The target is the VapC45 PIN like domain-containing protein.

Target sequence: MKLLVDHNLSPAIARALQPLYPDHTFQALKDRFPPDTSDVDWMTELDRESGWAVLTKDLRIQSRPHERLALDRSKIVFFFLEGAWRKYSVPEAAARLIRLVPLMAKTVDIADRGRFALPINAGSKLRPHRD

Starting binder sequence: MKKKKDDDDEEFLELLEALDVILEALEKIAKEHDNDDDEFKKLKKRAYEYKKKEKEKYRKRKQ

Predicted structure:
């Protein structure tokens, strides 16, 4: 799995996960792309390769008609930190994500796109993200 | 001035805190479930070694 951590999340999440799962790639959007990179541009770049996913709190491009088309055509899996995730500090979110990496990797292996809400408990199932 | 200097210090502290919470969580899981499987052992070892490495990198930057 190749996971991009969106700019609305701390780069520390990607940096903490990477050495713990050396067979996966974890990159912060802030570390990989210039700060002026548009959502369409970094999604287009990720779409050049298979196996990319994005971790985000929200994806504002979903509500932008011009850019929504690029999102809908992308072969990218999105994992959303919704609801109960909002109360966790960066360190606690990172600690919970450690147990979810296998579920996320399995999802990326079997789906070429989709938008999913991540559960807070490792034993729970993924659910479709609602716009 | 490059904003990377000040951001690096804040991001370093945030990374250390994340690794501390991860290590604590892994220890709690092992206690609660009598769980000593190879996956948790590997994750703990990797987290500890990475924390040590990042501390050393930070110390060298302060010299």

Every structure and binding outcome here is a prediction from a computed interface, not a measurement.

The first variant makes the change R46->H in the binder's second helix, and it is predicted to diminish binding. In the starting design, R46 hydrogen-bonds to the backbone of target L20 and lies against target L20 and P22. The histidine variant cannot be placed reliably, but a shorter side chain plausibly fails to reach that backbone. The starting design remains the incumbent, the best design so far.

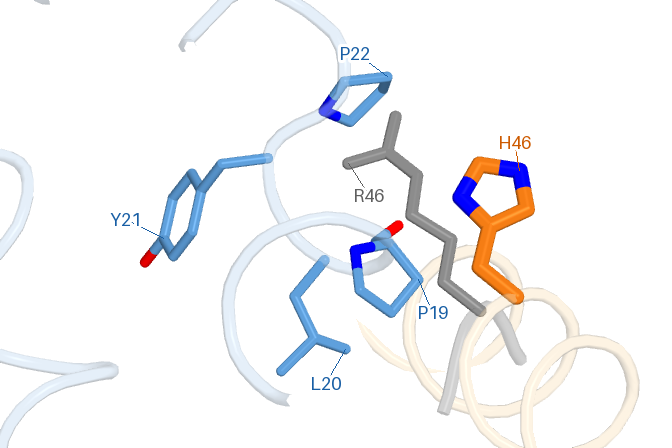
R46->H is shown near target P19, L20, Y21 and P22, with the old side chain gray, the new one orange and target residues blue. These views use one predicted model apiece and draw its polar contacts as dashes; a bond that most other predictions lack is treated as absent in the text.

Combining E11->K/L43->E gives a predicted loss. E11, on the binder's first helix, forms a salt bridge with target R15, while L43, on the second, rests on target L20 and Y21. The new pose is uncertain. Lysine would face a like charge and glutamate would bring charge to a hydrophobic patch, so either change could be responsible. Neither is kept.

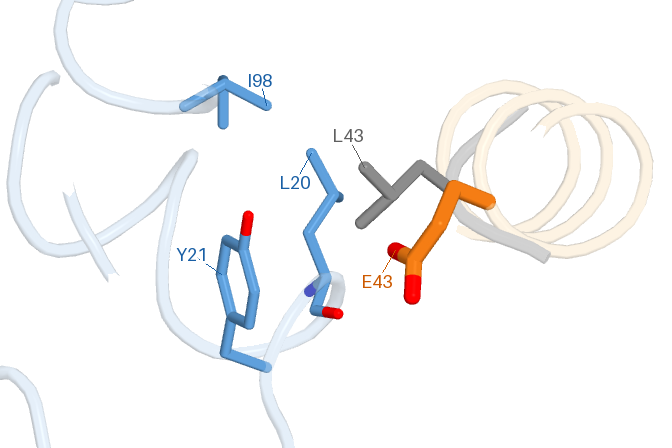
L43->E is shown with target L20, Y21 and I98, with the variant laid onto the incumbent's pose.

For Y50->F, the predicted effect is neutral. Y50 sits on the binder's second helix against target P19, and phenylalanine keeps the ring while dropping the hydroxyl. The result suggests that the hydroxyl contributes little, although there is no dependable pose to confirm that the ring stays put. The incumbent keeps its tyrosine.

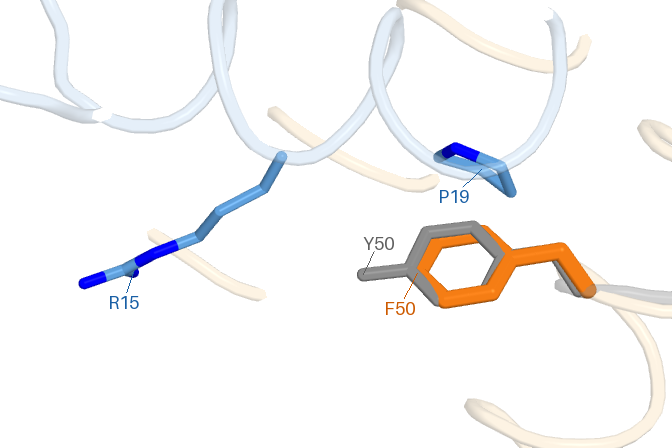
Y50->F is shown beside target R15 and P19.

The change K52->Q leaves predicted binding about the same. Neither lysine nor glutamine makes a lasting contact with the target from this second-helix position, which probably explains why removing the charge matters so little. The change is not adopted.

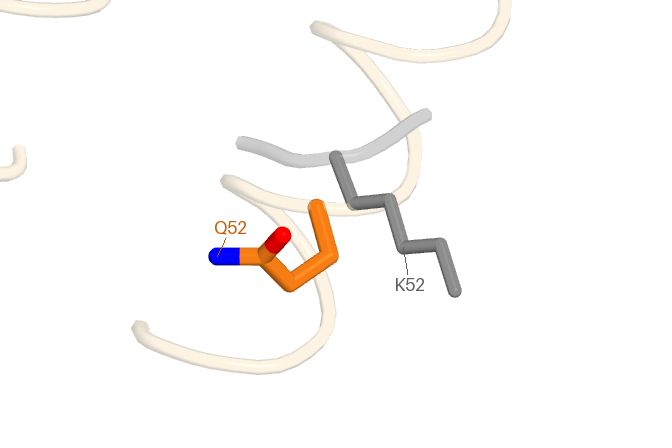
K52->Q is shown with no target residue close enough to be drawn.

A variant with E14->S/L19->V is less likely to bind, by the model. On the binder's first helix, E14 hydrogen-bonds to target S10 and touches target A12 and V90, while L19 meets target A16. Both replacements are smaller and may fall short of these partners. The pose is unresolved and the two effects cannot be separated. The incumbent stands.

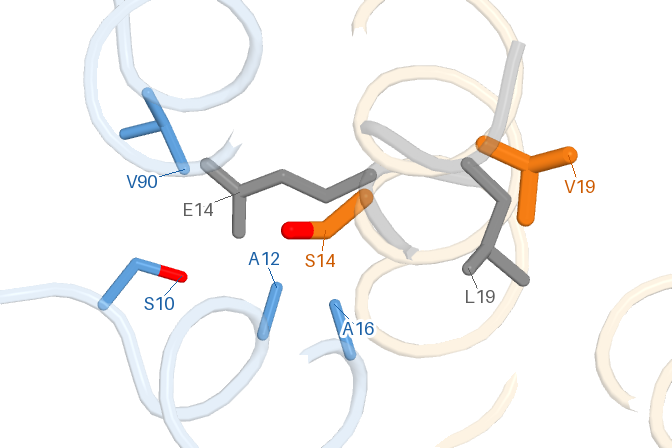
E14->S/L19->V is superimposed on the incumbent's pose, near target S10, A12, A16 and V90.

With L19->F/I22->R/Y50->Q, the predicted effect is negative. In the incumbent, I22 nestles against target A94, A95 and I98, L19 meets target A16, and Y50 covers target P19. A long, charged arginine seems poorly suited to the nonpolar surface beneath I22. However, added bulk at 19 or loss of the ring at 50 could also hurt, and no trustworthy pose settles the matter. The variant is set aside.

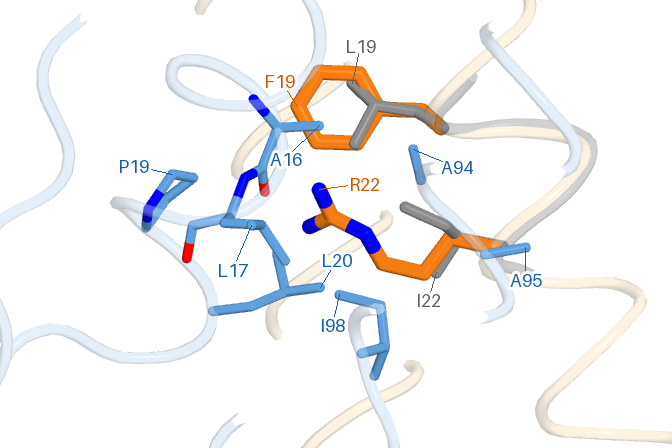
I22->R and L19->F are laid onto the incumbent's pose, among target residues including A16, L20, A94, A95 and I98.

The change R46->Y brings a predicted loss and is not kept. Tyrosine is large and can donate a hydrogen bond, but this variant has no well-defined placement on the target. Taken with the histidine result, this suggests that a rigid ring substitutes poorly for the flexible arginine that reaches the backbone of target L20.

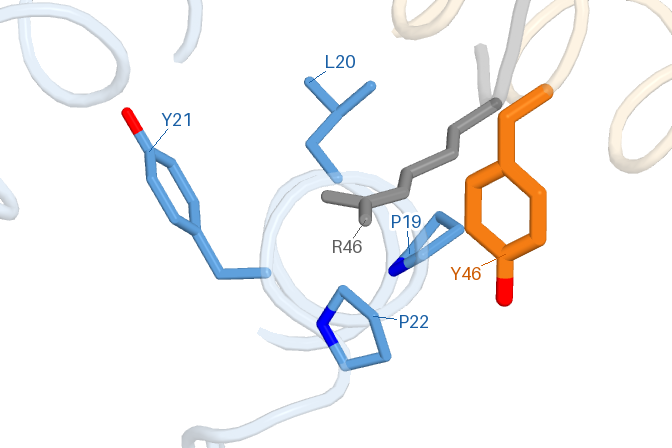
R46->Y is shown with target P19, L20, Y21 and P22.

On its own, E14->R is predicted to diminish binding. It reverses the charge and lengthens the side chain that fits against target S10, A12 and V90. Where the arginine would settle is unclear. Since the variant containing serine here also fares worse, glutamate's size and ability to accept a hydrogen bond may both suit this site. The binder keeps E14.

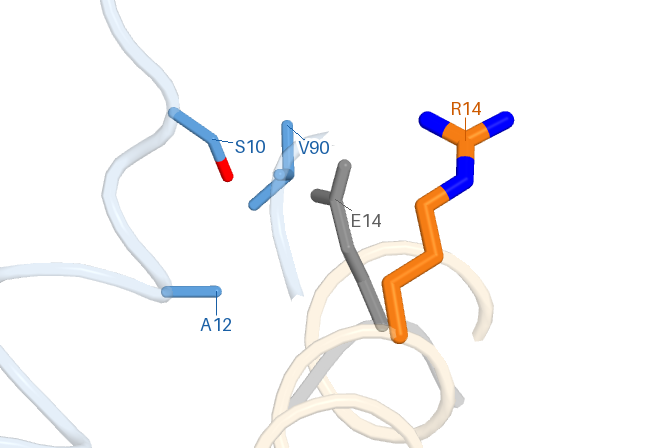
E14->R is overlaid on the incumbent's pose, beside target S10, A12 and V90.

The pair E17->Y/L19->M makes the design less likely to bind, by the model. In the incumbent's first helix, E17 leans on target P91 and L19 on target A16. Tyrosine and methionine could in principle make similar contacts, and without a reliable new pose the contacts do not explain the loss. The incumbent is unchanged.

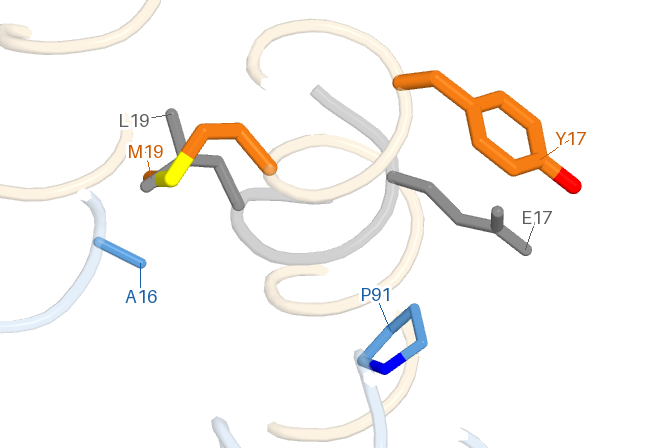
E17->Y/L19->M is shown near target A16 and P91.

For E11->D/E17->N, the predicted effect is negative. Aspartate keeps the charge that pairs with target R15 but is one carbon shorter, and asparagine shortens and neutralizes the side chain next to target P91. Lost reach is a reasonable guess at either position, though the variant's pose is uncertain. Both glutamates stay.

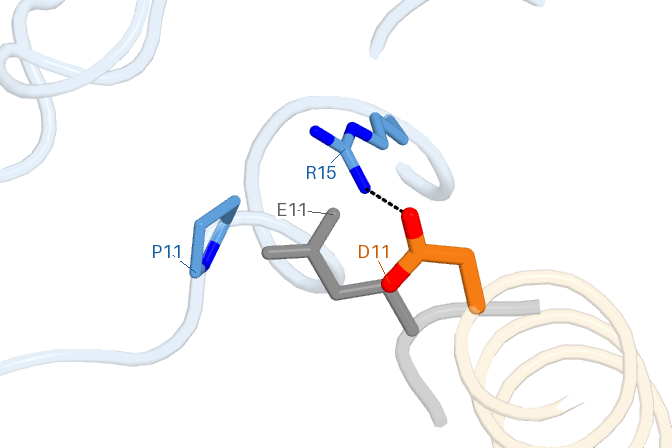
E11->D is shown with target P11 and R15.

The change A18->V is predicted to boost binding greatly. Alanine at this first-helix position touches target P91, whereas valine keeps that contact and also reaches target V90. Its extra methyl groups probably fill space against a nonpolar surface without pushing the helix away. Because this is the only change, the credit belongs to V18, and the variant becomes the incumbent.

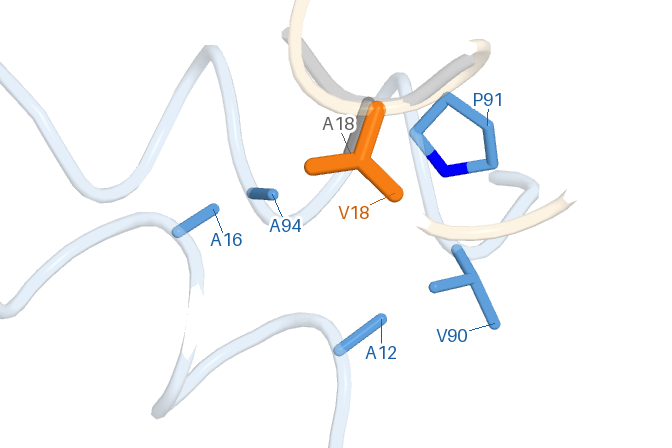
A18->V is shown among target A12, A16, V90, P91 and A94.

Adding A25->E/E39->V yields a predicted gain. Binder A25 only grazes target A95, but E25 lies along target A95 and R99 and forms a salt bridge with that arginine. Binder E32 now pairs with target R99 too, and binder V18 picks up target A16, while binder R46 loses a contact with target P19. Position 39, on the second helix, has no consistent target contact in either form. The charge pairing from the first helix is therefore the likelier cause, although neither change is tested alone. Both pass into the new incumbent.

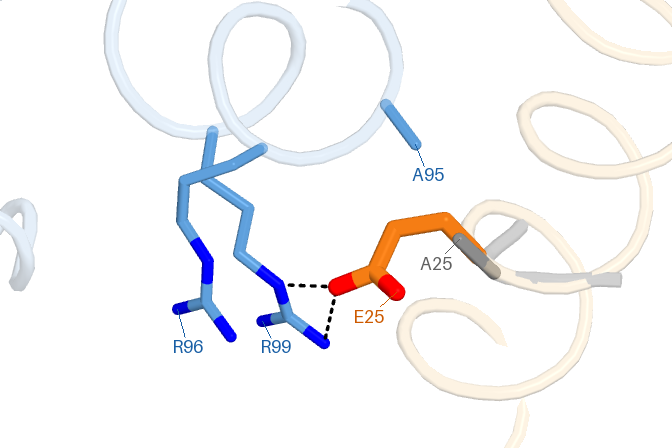
A25->E is shown beside target A95, R96 and R99.

The variant E17->M/V18->Y/I29->R is far less likely to bind, by the model. The incumbent's E17 touches target P91, its V18 fits against target A16 and P91, and its I29 lies along target R99. No convincing pose emerges for the variant. Tyrosine may overfill a space that suits valine, and an arginine at 29 may repel target R99. All three changes are dropped.

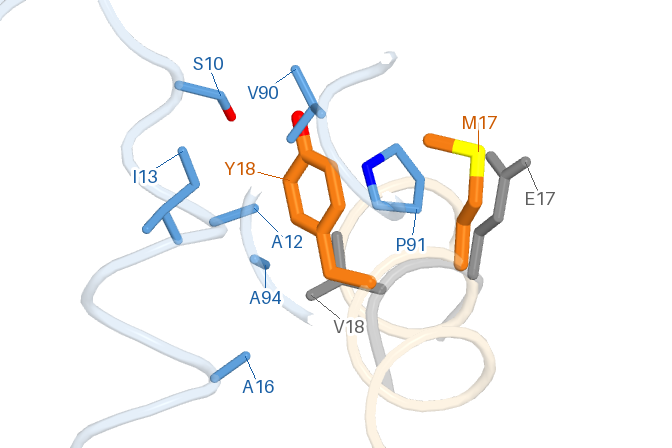
V18->Y and E17->M are laid onto the incumbent's pose, near target residues including A12, A16, V90 and P91.

Tried alone, L19->M has essentially no predicted effect. Methionine meets target A16 just as leucine does. Elsewhere, binder R46 gains contact with target P19, while binder L15 and V18 lose touch with target R15 and A16, respectively. This tolerance hints that E17->Y caused the earlier loss with E17->Y/L19->M, though the incumbent has since changed. L19 stays.

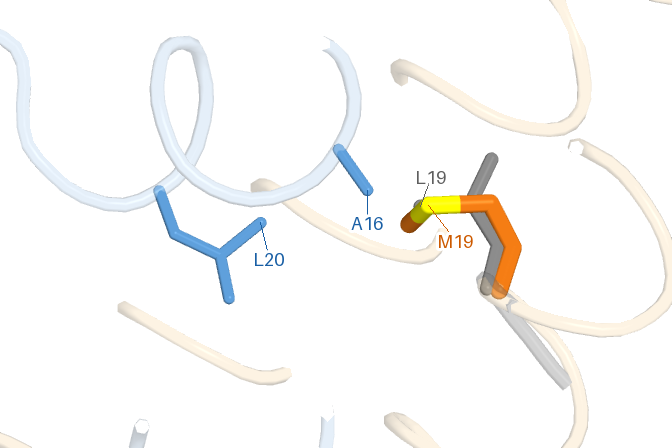
L19->M is shown with target A16 and L20.

With I29->V/Y50->Q, the predicted effect is strongly negative. Binder V29 still touches target R99 and binder Q50 still touches target P19, but the salt bridge from binder E32 to target R99 disappears. A contact can persist and still be poorer: glutamine lacks a flat ring to lay against proline, and valine offers less surface than isoleucine. Any of these differences may contribute, and the incumbent holds.

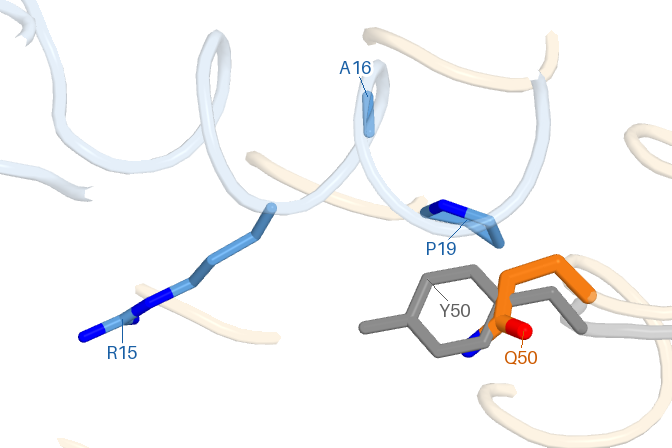
Y50->Q is shown near target R15, A16 and P19.

The combination I29->D/R46->I is predicted to diminish binding sharply. Isoleucine's side chain cannot make the hydrogen bond that binder R46 gives to the backbone of target L20. Aspartate might seem a natural partner for target R99, but it gives up the nonpolar surface that binder I29 lays against that side chain. With no reliable pose, both explanations remain inferences. Neither change is carried forward.

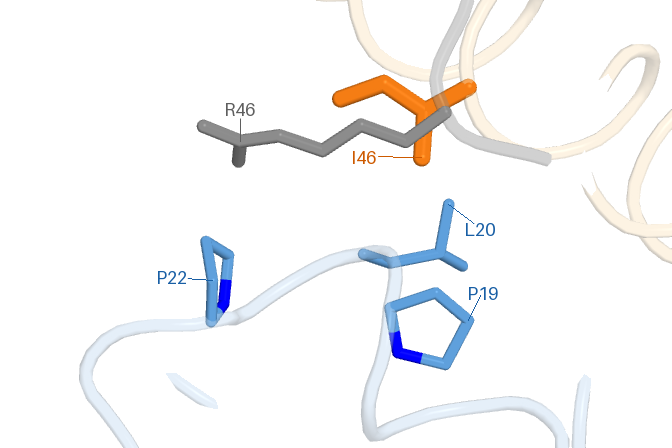
R46->I is shown with target P19, L20 and P22.

Making D7->L/V21->A/Y50->F produces a predicted gain. D7, in a binder loop, has no stable target contact, whereas L7 rests against target R15. Binder A21 keeps valine's contact with target P91, and binder F50 keeps tyrosine's with target P19. Meanwhile, binder E17 and I22 lose contact with target P91 and A95, respectively. Since Y50->F was neutral in the starting design, the new leucine contact is a plausible source of the gain, but the smaller residue at 21 could also help the helix settle. All three changes enter the incumbent.

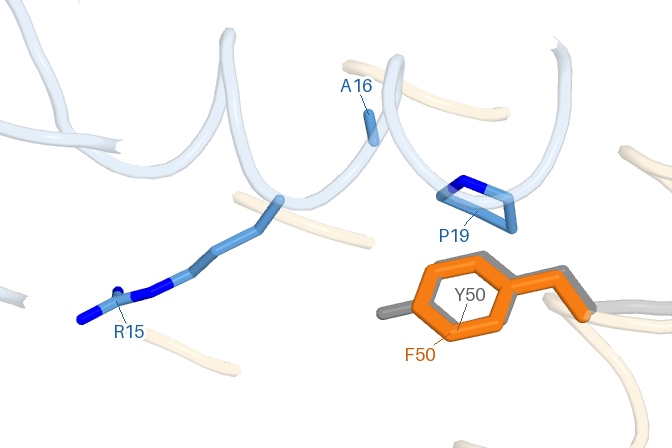
Y50->F is shown beside target R15, A16 and P19.

For E11->P/L15->F, the result is a large predicted loss. Proline at binder position 11 gives up the salt bridge with target R15 and may also disturb the first helix. Binder F15 touches target R15 and A16 as leucine did, and binder L26 gains a contact with target I98, but binder L7 comes away from target R15. A loosened hold on that arginine is a likely explanation, though the bulk of phenylalanine may share the blame. The incumbent is retained.

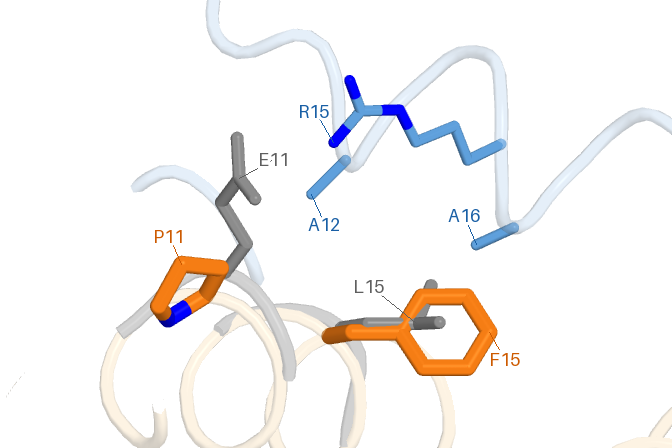
E11->P/L15->F is shown with target A12, R15 and A16.

The best design overall carries D7->L/A18->V/V21->A/A25->E/E39->V/Y50->F. It is far more likely to bind than the starting design, by the model, and its interface is predicted with confidence.

Final binder sequence: MKKKKDLDDEEFLELLEVLDAILEELEKIAKEHDNDDDVFKKLKKRAYEFKKKEKEKYRKRKQ

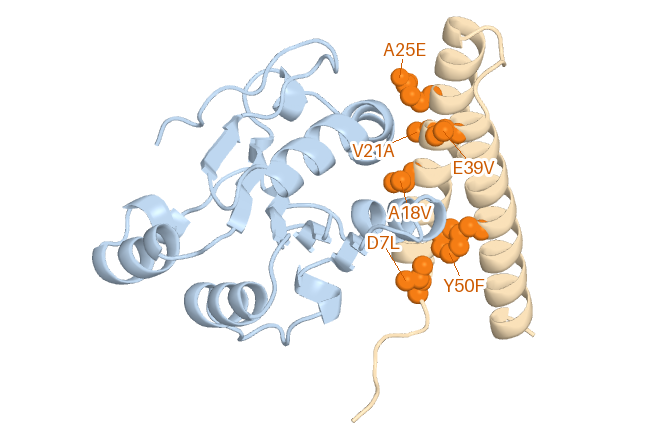
The whole final complex is shown with the target pale blue, the binder pale orange and the side chains that differ from the start as orange spheres.

Against this target, the predictions favor a binder with a closely fitted nonpolar center and acidic side chains near target R15 and R99. At the center, binder position 18 does best with a compact, branched side chain against target A16, V90 and P91, and valine there is the only gain traced to a single change. Binder I22 supplies a hydrophobic partner for target A94 and I98, position 19 accepts leucine or methionine, and alanine suffices at 21.

Each of those target arginines appears to want both an opposite charge and a nonpolar neighbor. Target R15 receives these from binder E11, L7 and L15, and target R99 from binder E25, E32 and I29. Glutamate is also favored at binder position 14, where it hydrogen-bonds to target S10. On the binder's second helix, the predictions favor keeping nonpolar L43 and A47 against target L20, arginine at 46 to reach that residue's backbone, and an aromatic ring at 50 over target P19.

The clearest things to avoid in the binder are histidine or tyrosine at 46 and arginine at 14. The combined changes also caution, less directly, against charge at 22, 29 or 43, a bulky ring at 18, glutamine at 50, and shortening, reversing or removing the acidic side chain at 11.